# Side-chain swaps in a minibinder for 3-methyl-2-oxobutanoate hydroxymethyltransferase

The target is bacterial 3-methyl-2-oxobutanoate hydroxymethyltransferase.

Target sequence: MVRFGFIWQNSTMMQERTTPDSIRERKGKKPPLTLLPAYDATFARLLDQAGIDIILVGDTLGQFVQGHDNPLPVTVDDVVYHLRAVNRVTRSALVAGDMPFLSFQTSQEAALRNAGRLIKEGGARAVKIEGGAAFAETVAAMTRAGIPASGISECNPSPHC

Starting binder sequence: MTENEKLIVQTTKVLRHQALTGEKPKSKKALRILRRFKREVKKGNISEYYYRIVIEHARTVIN

The predicted pose of the binder on its target:
Amino acid sequence: MVRFGFIWQNSTMMQERTTPDSIRERKGKKPPLTLLPAYDATFARLLDQAGIDIILVGDTLGQFVQGHDNPLPVTVDDVVYHLRAVNRVTRSALVAGDMPFLSFQTSQEAALRNAGRLIKEGGARAVKIEGGAAFAETVAAMTRAGIPASGISECNPSPHC
Amino acid sequence: MTENEKLIVQTTKVLRHQALTGEKPKSKKALRILRRFKREVKKGNISEYYYRIVIEHARTVIN
């Protein structure tokens, strides 16, 4: 891909954007990818300017924003709301959304619908799923549907892509 | 961008570099940035919300 600078960019200054494909190419290589959470436009813009590779709208918004003791009460609607705010201002970082508790565990169909909401309504470019190997088939279904899920995590409950 | 917004970006870059290298910052400039950031948070000029996110997650890297 073109770096900053030039030509097959159009004659304007196109910013290179972090994509699910670029994440897959960089995984395991140097320099490693950086990830920070954000839930609002003001902070997301600053993280994007600082060169953070991945901005995660995490279910930790329950603790950071909603005053909960844990992320369990966070809803798909909550994540979509915060994704919309973060995506409005993010120009370089990949914006990923966390799939909240019970949004992916009940059935593969529900998981696809809820991930679809994060993508279509929230503008997330990838989704994060916790749960490890127990949800490998659900992740596979998302991948077949074109939803970049494992591009962030190998179903590992890690705050990475 | 305001002075405090610039400081948040500078601080994030310092901590990002620390996370990527595994080494604490040693330059006079990096140390001044970190001290100023902590001071502005203590004064209430930068929200403790941003402090918690930046400091708590500053070491998150994906290998």

All structures and outcomes described here are computed predictions, and none has been verified by measurement.

## The terminal strand and the contact helices

The first mutant carries two swaps, V54L and I62L. In its parent, the starting binder, V54 of helix 3 rests on target F43, while I62 of the terminal strand lies against target L33 and shares a backbone hydrogen bond with it. Computed against the parent, the pair is positive for binding. Binder L54 keeps the contact with F43, but L62 only grazes L33. The pose shifts, bringing binder Y49 onto target F43 and drawing binder T60 and V61 away from target L35 and P32. The longer side chain at position 54 may fill its space better, though this mutant cannot separate the swaps. Both are carried forward, since the best design so far always serves as the parent.

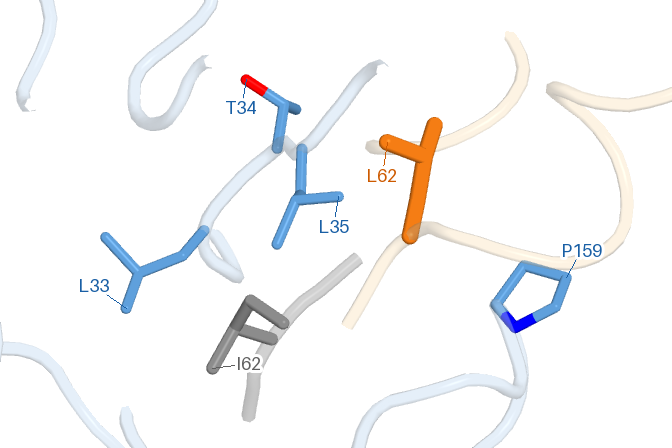
I62L near target L33, T34, L35 and P159, with the old binder laid onto the new pose, the old side chain gray, the new one orange and target residues blue. Each close-up shows one of several predicted models, with close polar atoms joined by dashes; the discussion ignores those that don't recur across predictions.

R52K changes a helix 3 arginine that leans on target F64. In the modelled complex, the swap is affinity-neutral, and the parent stays. The pose shifts, yet lysine meets the same ring, probably because both residues offer it a run of methylene groups.

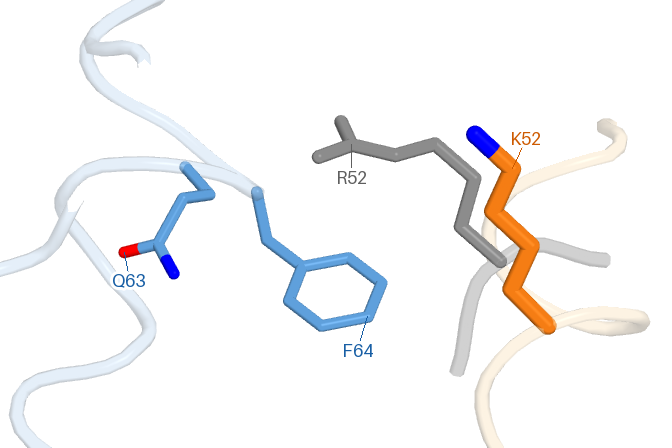
R52K beside target Q63 and F64.

K13D replaces a helix 1 lysine that touches target A50. According to the prediction, it makes the binder worse at holding the target, so lysine is retained. Aspartate hardly reaches A50. In the shifted pose, binder R16 moves its hydrogen bond from the backbone of target G51 to that of A50, binder T12 gains target L47, and binder Y49 loses target F43. Shorter reach, reversed charge and aspartate's low helix propensity could each contribute.

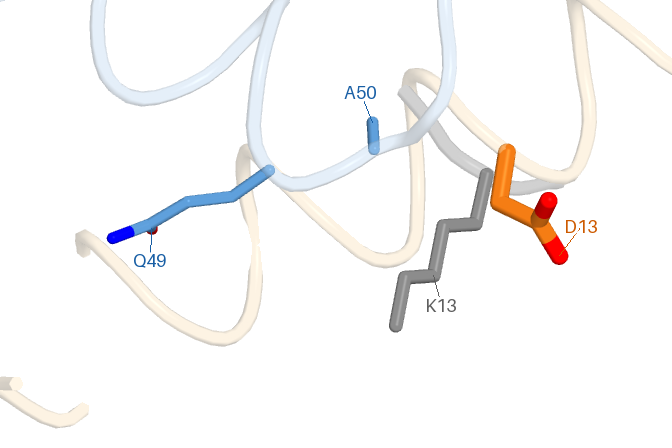
K13D beside target Q49 and A50.

The next mutant combines T12K and R52D. Binder T12 sits against target A50 and I52, and binder R52 against target F64. With both swaps in place, predicted affinity falls sharply, and neither is kept. The mutant cannot be placed reliably on the target, so its contacts are unknown. A long, charged lysine plausibly fits badly among the nonpolar neighbors of position 12, but the aspartate may share the blame.

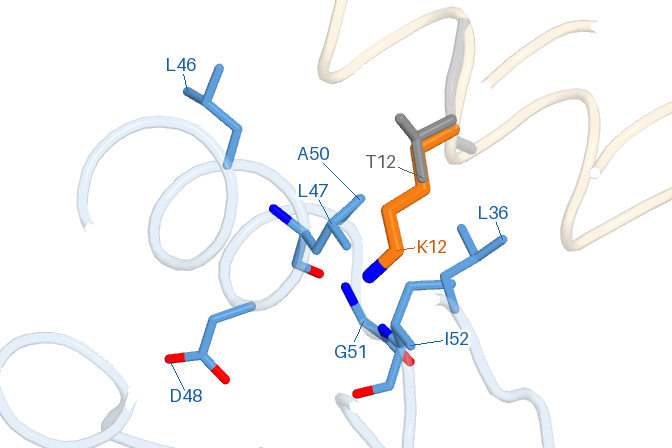
T12K, laid onto the parent's pose, among target L36, L46, L47, D48, A50, G51 and I52.

N63L alters the binder's C-terminal residue, which only brushes target P32. The computed effect is flat for binding, and the parent stands. As the pose shifts, leucine settles against target L33 and forms a backbone hydrogen bond with it, while binder T12 gains target L47. The contacts do not explain why no benefit follows.

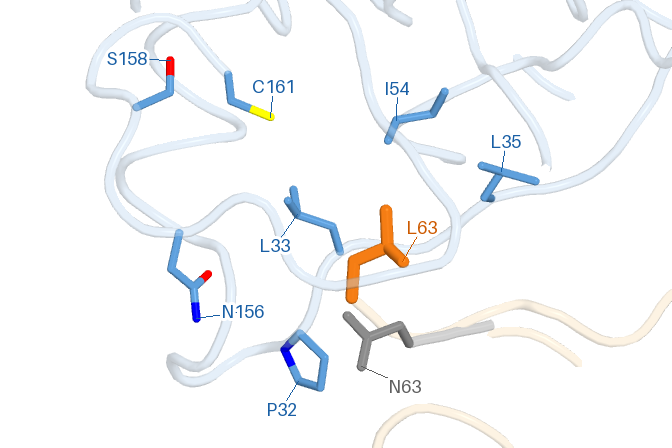
N63L with target P32, L33, L35, I54, N156, S158 and C161.

## Helix 3 and the target's aromatic patch

L54A shortens the binder leucine that rests on target F43. In the modelled complex, this is a strongly affinity-reducing change, and leucine stays. Alanine makes only glancing contact with target L36 and F43, the pose shifts, and binder Y49 loses F43 as well. A methyl group probably leaves a gap where leucine covered hydrophobic surface.

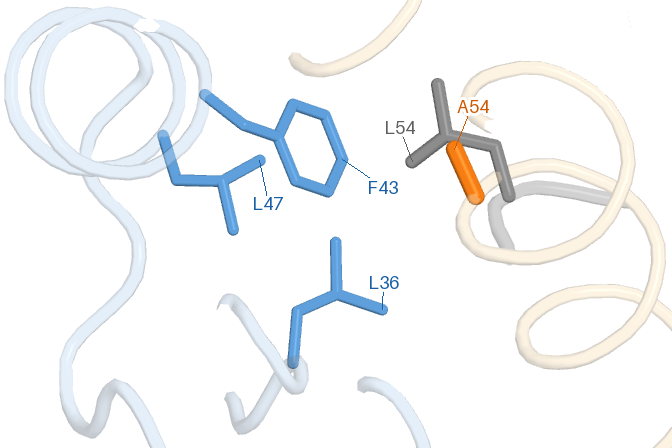
L54A facing target L36, F43 and L47.

Y49M replaces a binder tyrosine that touches target Y39, F43 and F64. The prediction has the mutant holding the target better, and it becomes the parent. Methionine itself contacts only F64, but elsewhere binder I8 gains target F43, binder T12 gains target L47, and binder Y50 forms a hydrogen bond to target D40. A flexible side chain in place of a rigid ring may let both helices seat more closely. A swap therefore has to be judged across the whole interface.

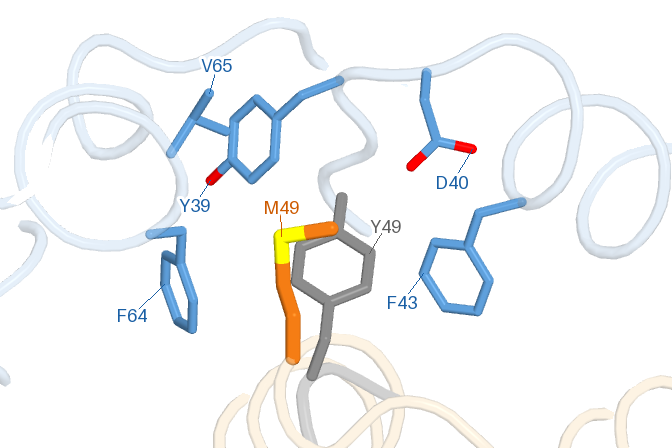
Y49M among target Y39, D40, F43, F64 and V65.

Y50I and E56A come together. Binder Y50 lies against target D40 and F43 and hydrogen-bonds to D40, whereas binder E56 has no lasting target contact. When both swaps go in, predicted affinity holds, and the parent is unchanged. Isoleucine keeps only F43, alanine makes no lasting contact, and binder I53 loses target Y39. The bond to D40 thus seems dispensable, unless helix-favoring alanine offsets its loss.

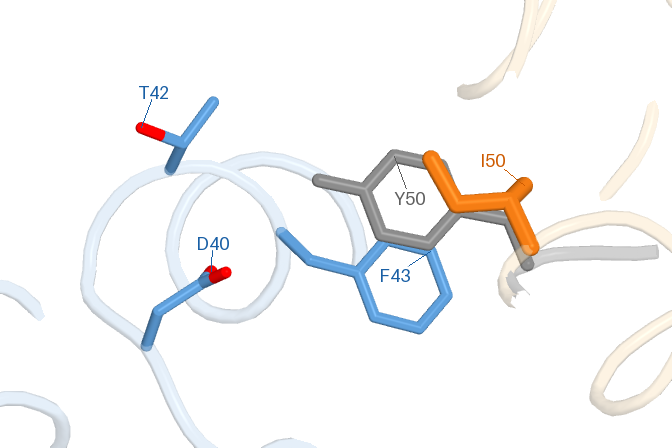
Y50I beside target D40, T42 and F43.

I53W changes a binder isoleucine nestled among target P37, Y39, F43 and F64. Computed against the parent, the swap is strongly negative for binding and is dropped. Tryptophan retains only P37 and F64. Packing is also lost between binder T12 and target L47, binder Y50 and target D40, and binder R52 and target F64. The indole is probably too bulky for this hollow and pries neighboring contacts apart.

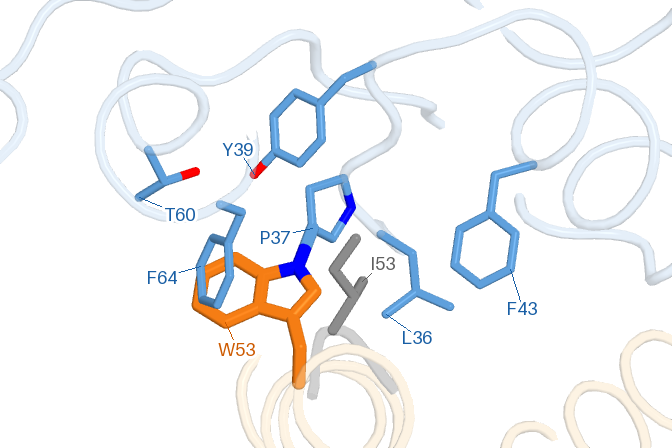
I53W among target L36, P37, Y39, F43, T60 and F64.

L54V restores the starting valine in place of the leucine that meets target F43. For the modelled complex, the change greatly reduces affinity, so leucine is again retained. Valine still touches F43, but binder T12 loses target L47, and binder Y50 loses its packing and hydrogen bond with target D40. Since both smaller residues fare badly, leucine's reach and volume seem to matter. This single swap also suggests that V54L contributes to the gain in the first mutant.

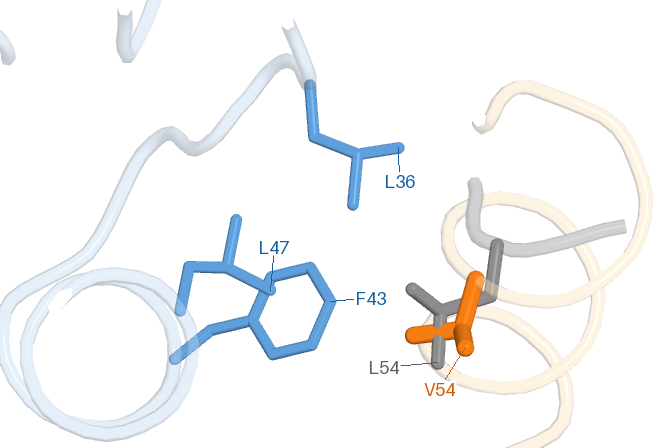
L54V facing target L36, F43 and L47.

## Around the target strand from L33 to P37

L20M is paired with E56G. Binder L20, in helix 1, covers target P32 and T34, while binder E56 has no steady partner on the target. According to the prediction, the mutant is no better or worse at holding the target, and the parent stays. Methionine meets target P31 instead, and glycine makes no lasting contact. Binder Y50 and I53 lose their packing with target D40 and Y39, respectively. Position 20 may simply trade one nonpolar contact for another.

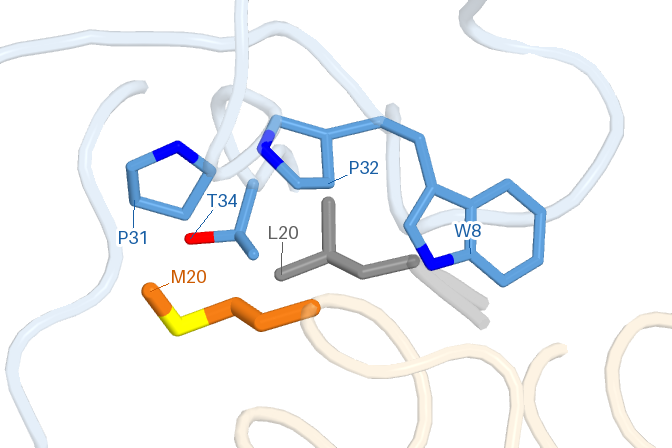
L20M near target W8, P31, P32 and T34.

R59V alters a binder loop residue just before the strand, where arginine makes no persistent target contact. With valine in the binder, predicted affinity rises, and this mutant becomes the parent. V59 lies against target T34 and L36, although binder H57 loses a contact with target F64. A compact, branched side chain probably buries nonpolar surface that the long, charged arginine leaves unused.

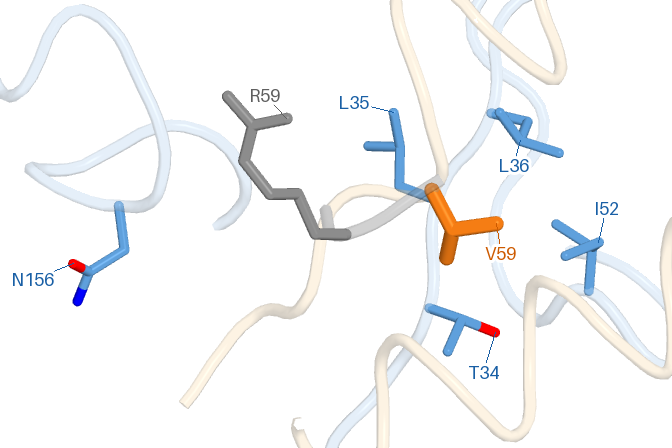
R59V with target T34, L35, L36, I52 and N156.

T12A and T60I replace two binder threonines. T12 touches target L47, A50 and I52, and T60 now lies against target L35, joined to it by a backbone hydrogen bond. The computed result is flat for binding, so neither swap is kept. Alanine only skims L47 and A50, isoleucine preserves both interactions with L35, and binder R16 gains target T34. Position 12 appears to tolerate a smaller residue, though the swaps could offset each other.

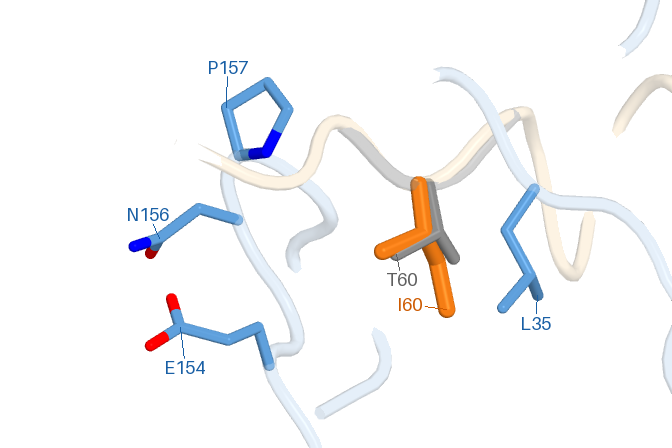
T60I beside target L35, E154, N156 and P157.

The next mutant joins T60I with R16N. In the parent, binder T60 pairs with target L35, while binder R16 hydrogen-bonds to the backbone of target G51 and touches target I52. In the modelled complex, the combination is affinity-neutral and is not carried forward. Asparagine keeps I52 and both touches and hydrogen-bonds to target T34. Isoleucine keeps the L35 pairing and adds target N156, while binder Y50 loses its packing with target D40. One hydrogen bond at position 16 may substitute for the other.

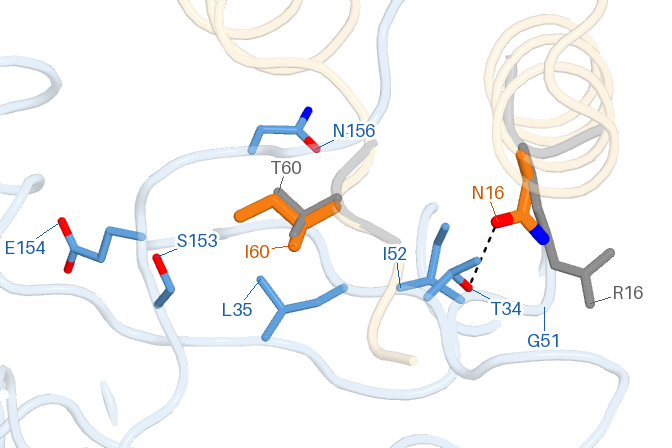
T60I and R16N with target T34, L35, G51, I52, S153, E154 and N156.

T60S removes a methyl group from the same binder threonine, the partner of target L35. The prediction leaves the binder holding the target about as well as before, and the parent stands. Serine keeps the L35 contact and backbone bond and also meets target E154. Because threonine, isoleucine and serine all support this pairing, the position probably contributes mainly through its backbone.

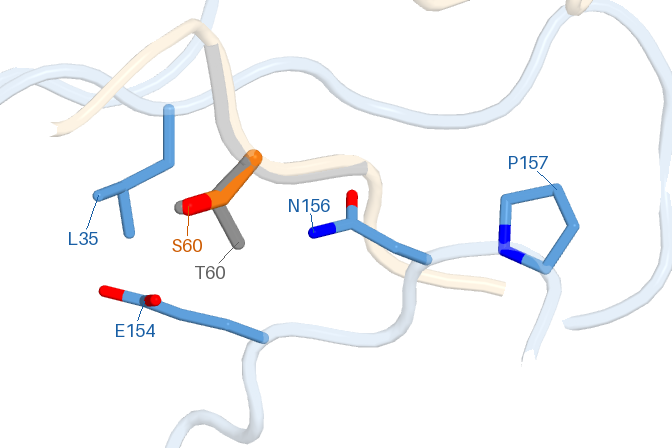
T60S beside target L35, E154, N156 and P157.

## Along helices 3 and 1

R52W puts an aromatic ring where the binder's arginine leans on target F64. When tryptophan goes in, predicted affinity holds, and arginine is retained. Tryptophan contacts F64 and binder M49 gains target Y39, but binder I53 loses both of those rings. The added bulk seems to redistribute packing without improving it.

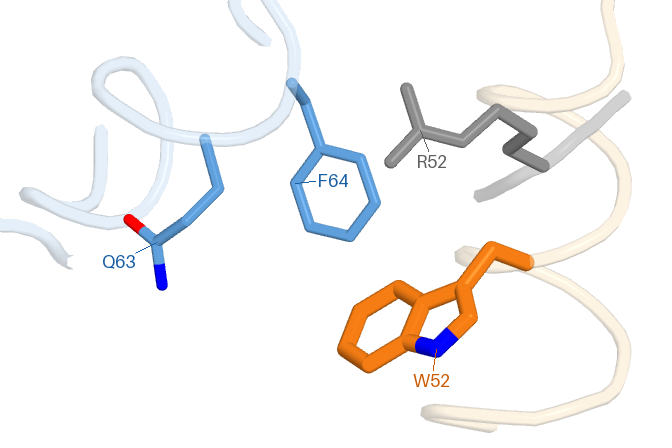
R52W beside target Q63 and F64.

R52E reverses the charge of that same arginine next to target F64. Computed against the parent, it is flat for binding and is not kept. Glutamate still touches F64, though binder Y50 loses its packing with target D40. Charge appears to matter little here. This points toward T12K as the likelier problem in the T12K and R52D mutant, although aspartate is shorter than glutamate and less suited to a helix.

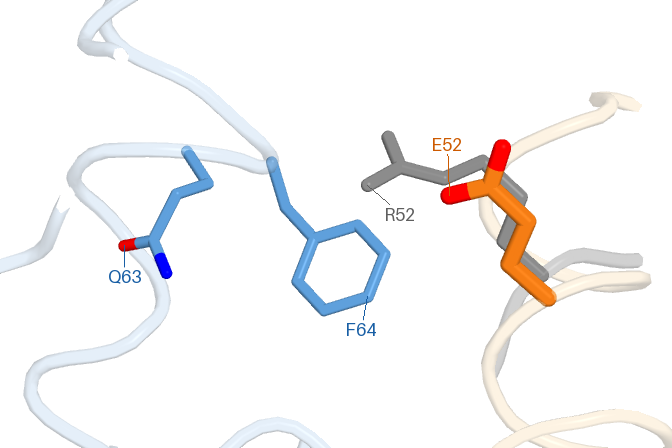
R52E beside target Q63 and F64.

T21N changes a helix 1 threonine with no lasting target contact. The modelled change is affinity-neutral, and the parent stays. Asparagine does not engage the target either, which is the likely reason.

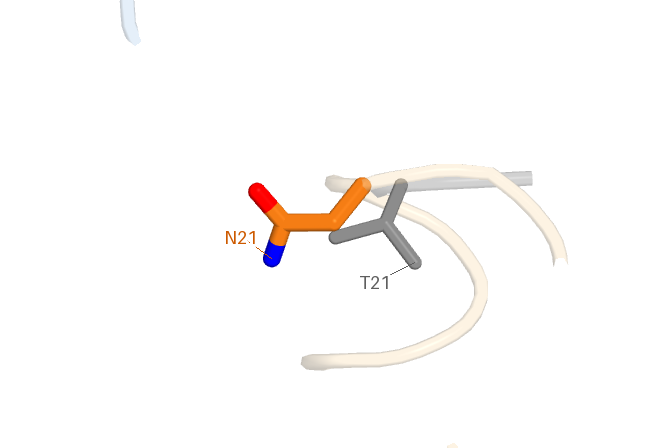
T21N, with no target residue close enough to be drawn.

V9L lengthens a helix 1 valine that sits against target L46, Q49 and A50. According to the prediction, the binder holds the target no better or worse, so valine remains. Leucine has the same partners, while binder E5 gains target T42 and binder R16 gains packing with target G51. There seems to be room for the extra carbon, but valine may already cover the useful surface.

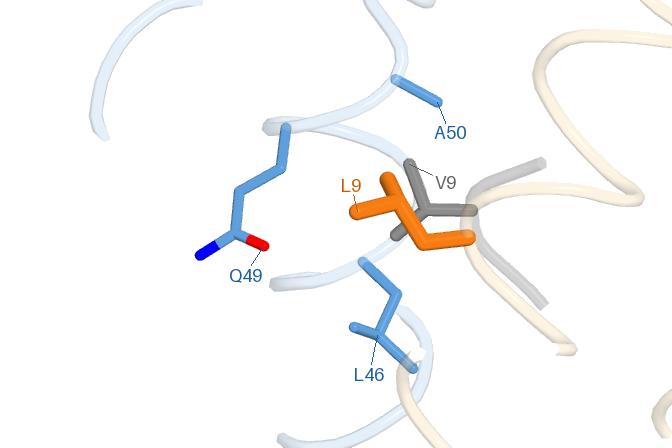
V9L against target L46, Q49 and A50.

## What the target asks of a binder

The best design of the series carries Y49M, V54L, R59V and I62L. It is predicted to bind far better than the starting binder, and its interface is modelled with confidence.

Final binder sequence: MTENEKLIVQTTKVLRHQALTGEKPKSKKALRILRRFKREVKKGNISEMYYRILIEHAVTVLN

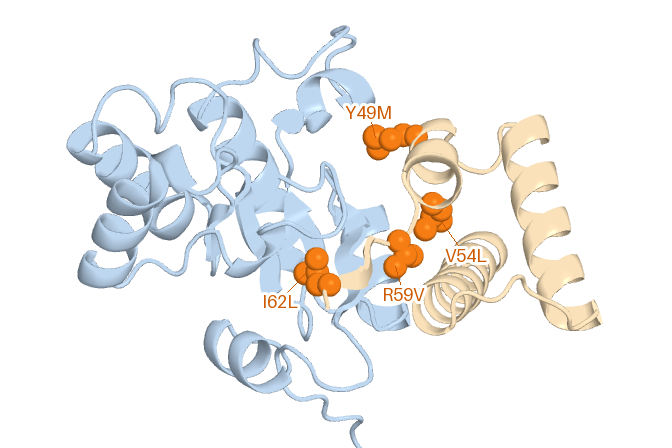
The final complex, with the target pale blue, the binder pale orange and the side chains that differ from the start as orange spheres.

Above all, the predictions favor nonpolar side chains of suitable size where helix 3 meets target P37, Y39, F43 and F64. Among the residues tried, binder position 54 does best with leucine, position 53 with isoleucine and position 49 with methionine. Position 52 is permissive, accepting arginine, lysine, tryptophan or glutamate, all long enough to reach target F64.

Along the target strand, the predictions favor a compact hydrophobic residue at binder position 59, against target T34 and L36. Binder positions 60 and 62 pair through their backbones with target L35 and L33. The side chain at 60 can vary, and the effect of I62L alone is unknown.

Helix 1 covers the target helix around L46 and A50 with binder I8, V9, T12 and K13. These are flanked by a salt bridge from binder E5 to target R45, whose importance is untested, and a hydrogen bond from binder R16 to the backbone of target G51. Here the predictions favor lysine over aspartate at 13 and, less certainly, a small, uncharged residue at 12.

The changes they disfavor are shrinking position 54, putting tryptophan at 53, placing aspartate at 13, and combining lysine at 12 with aspartate at 52. Added contacts at the binder's C-terminus bring no predicted gain.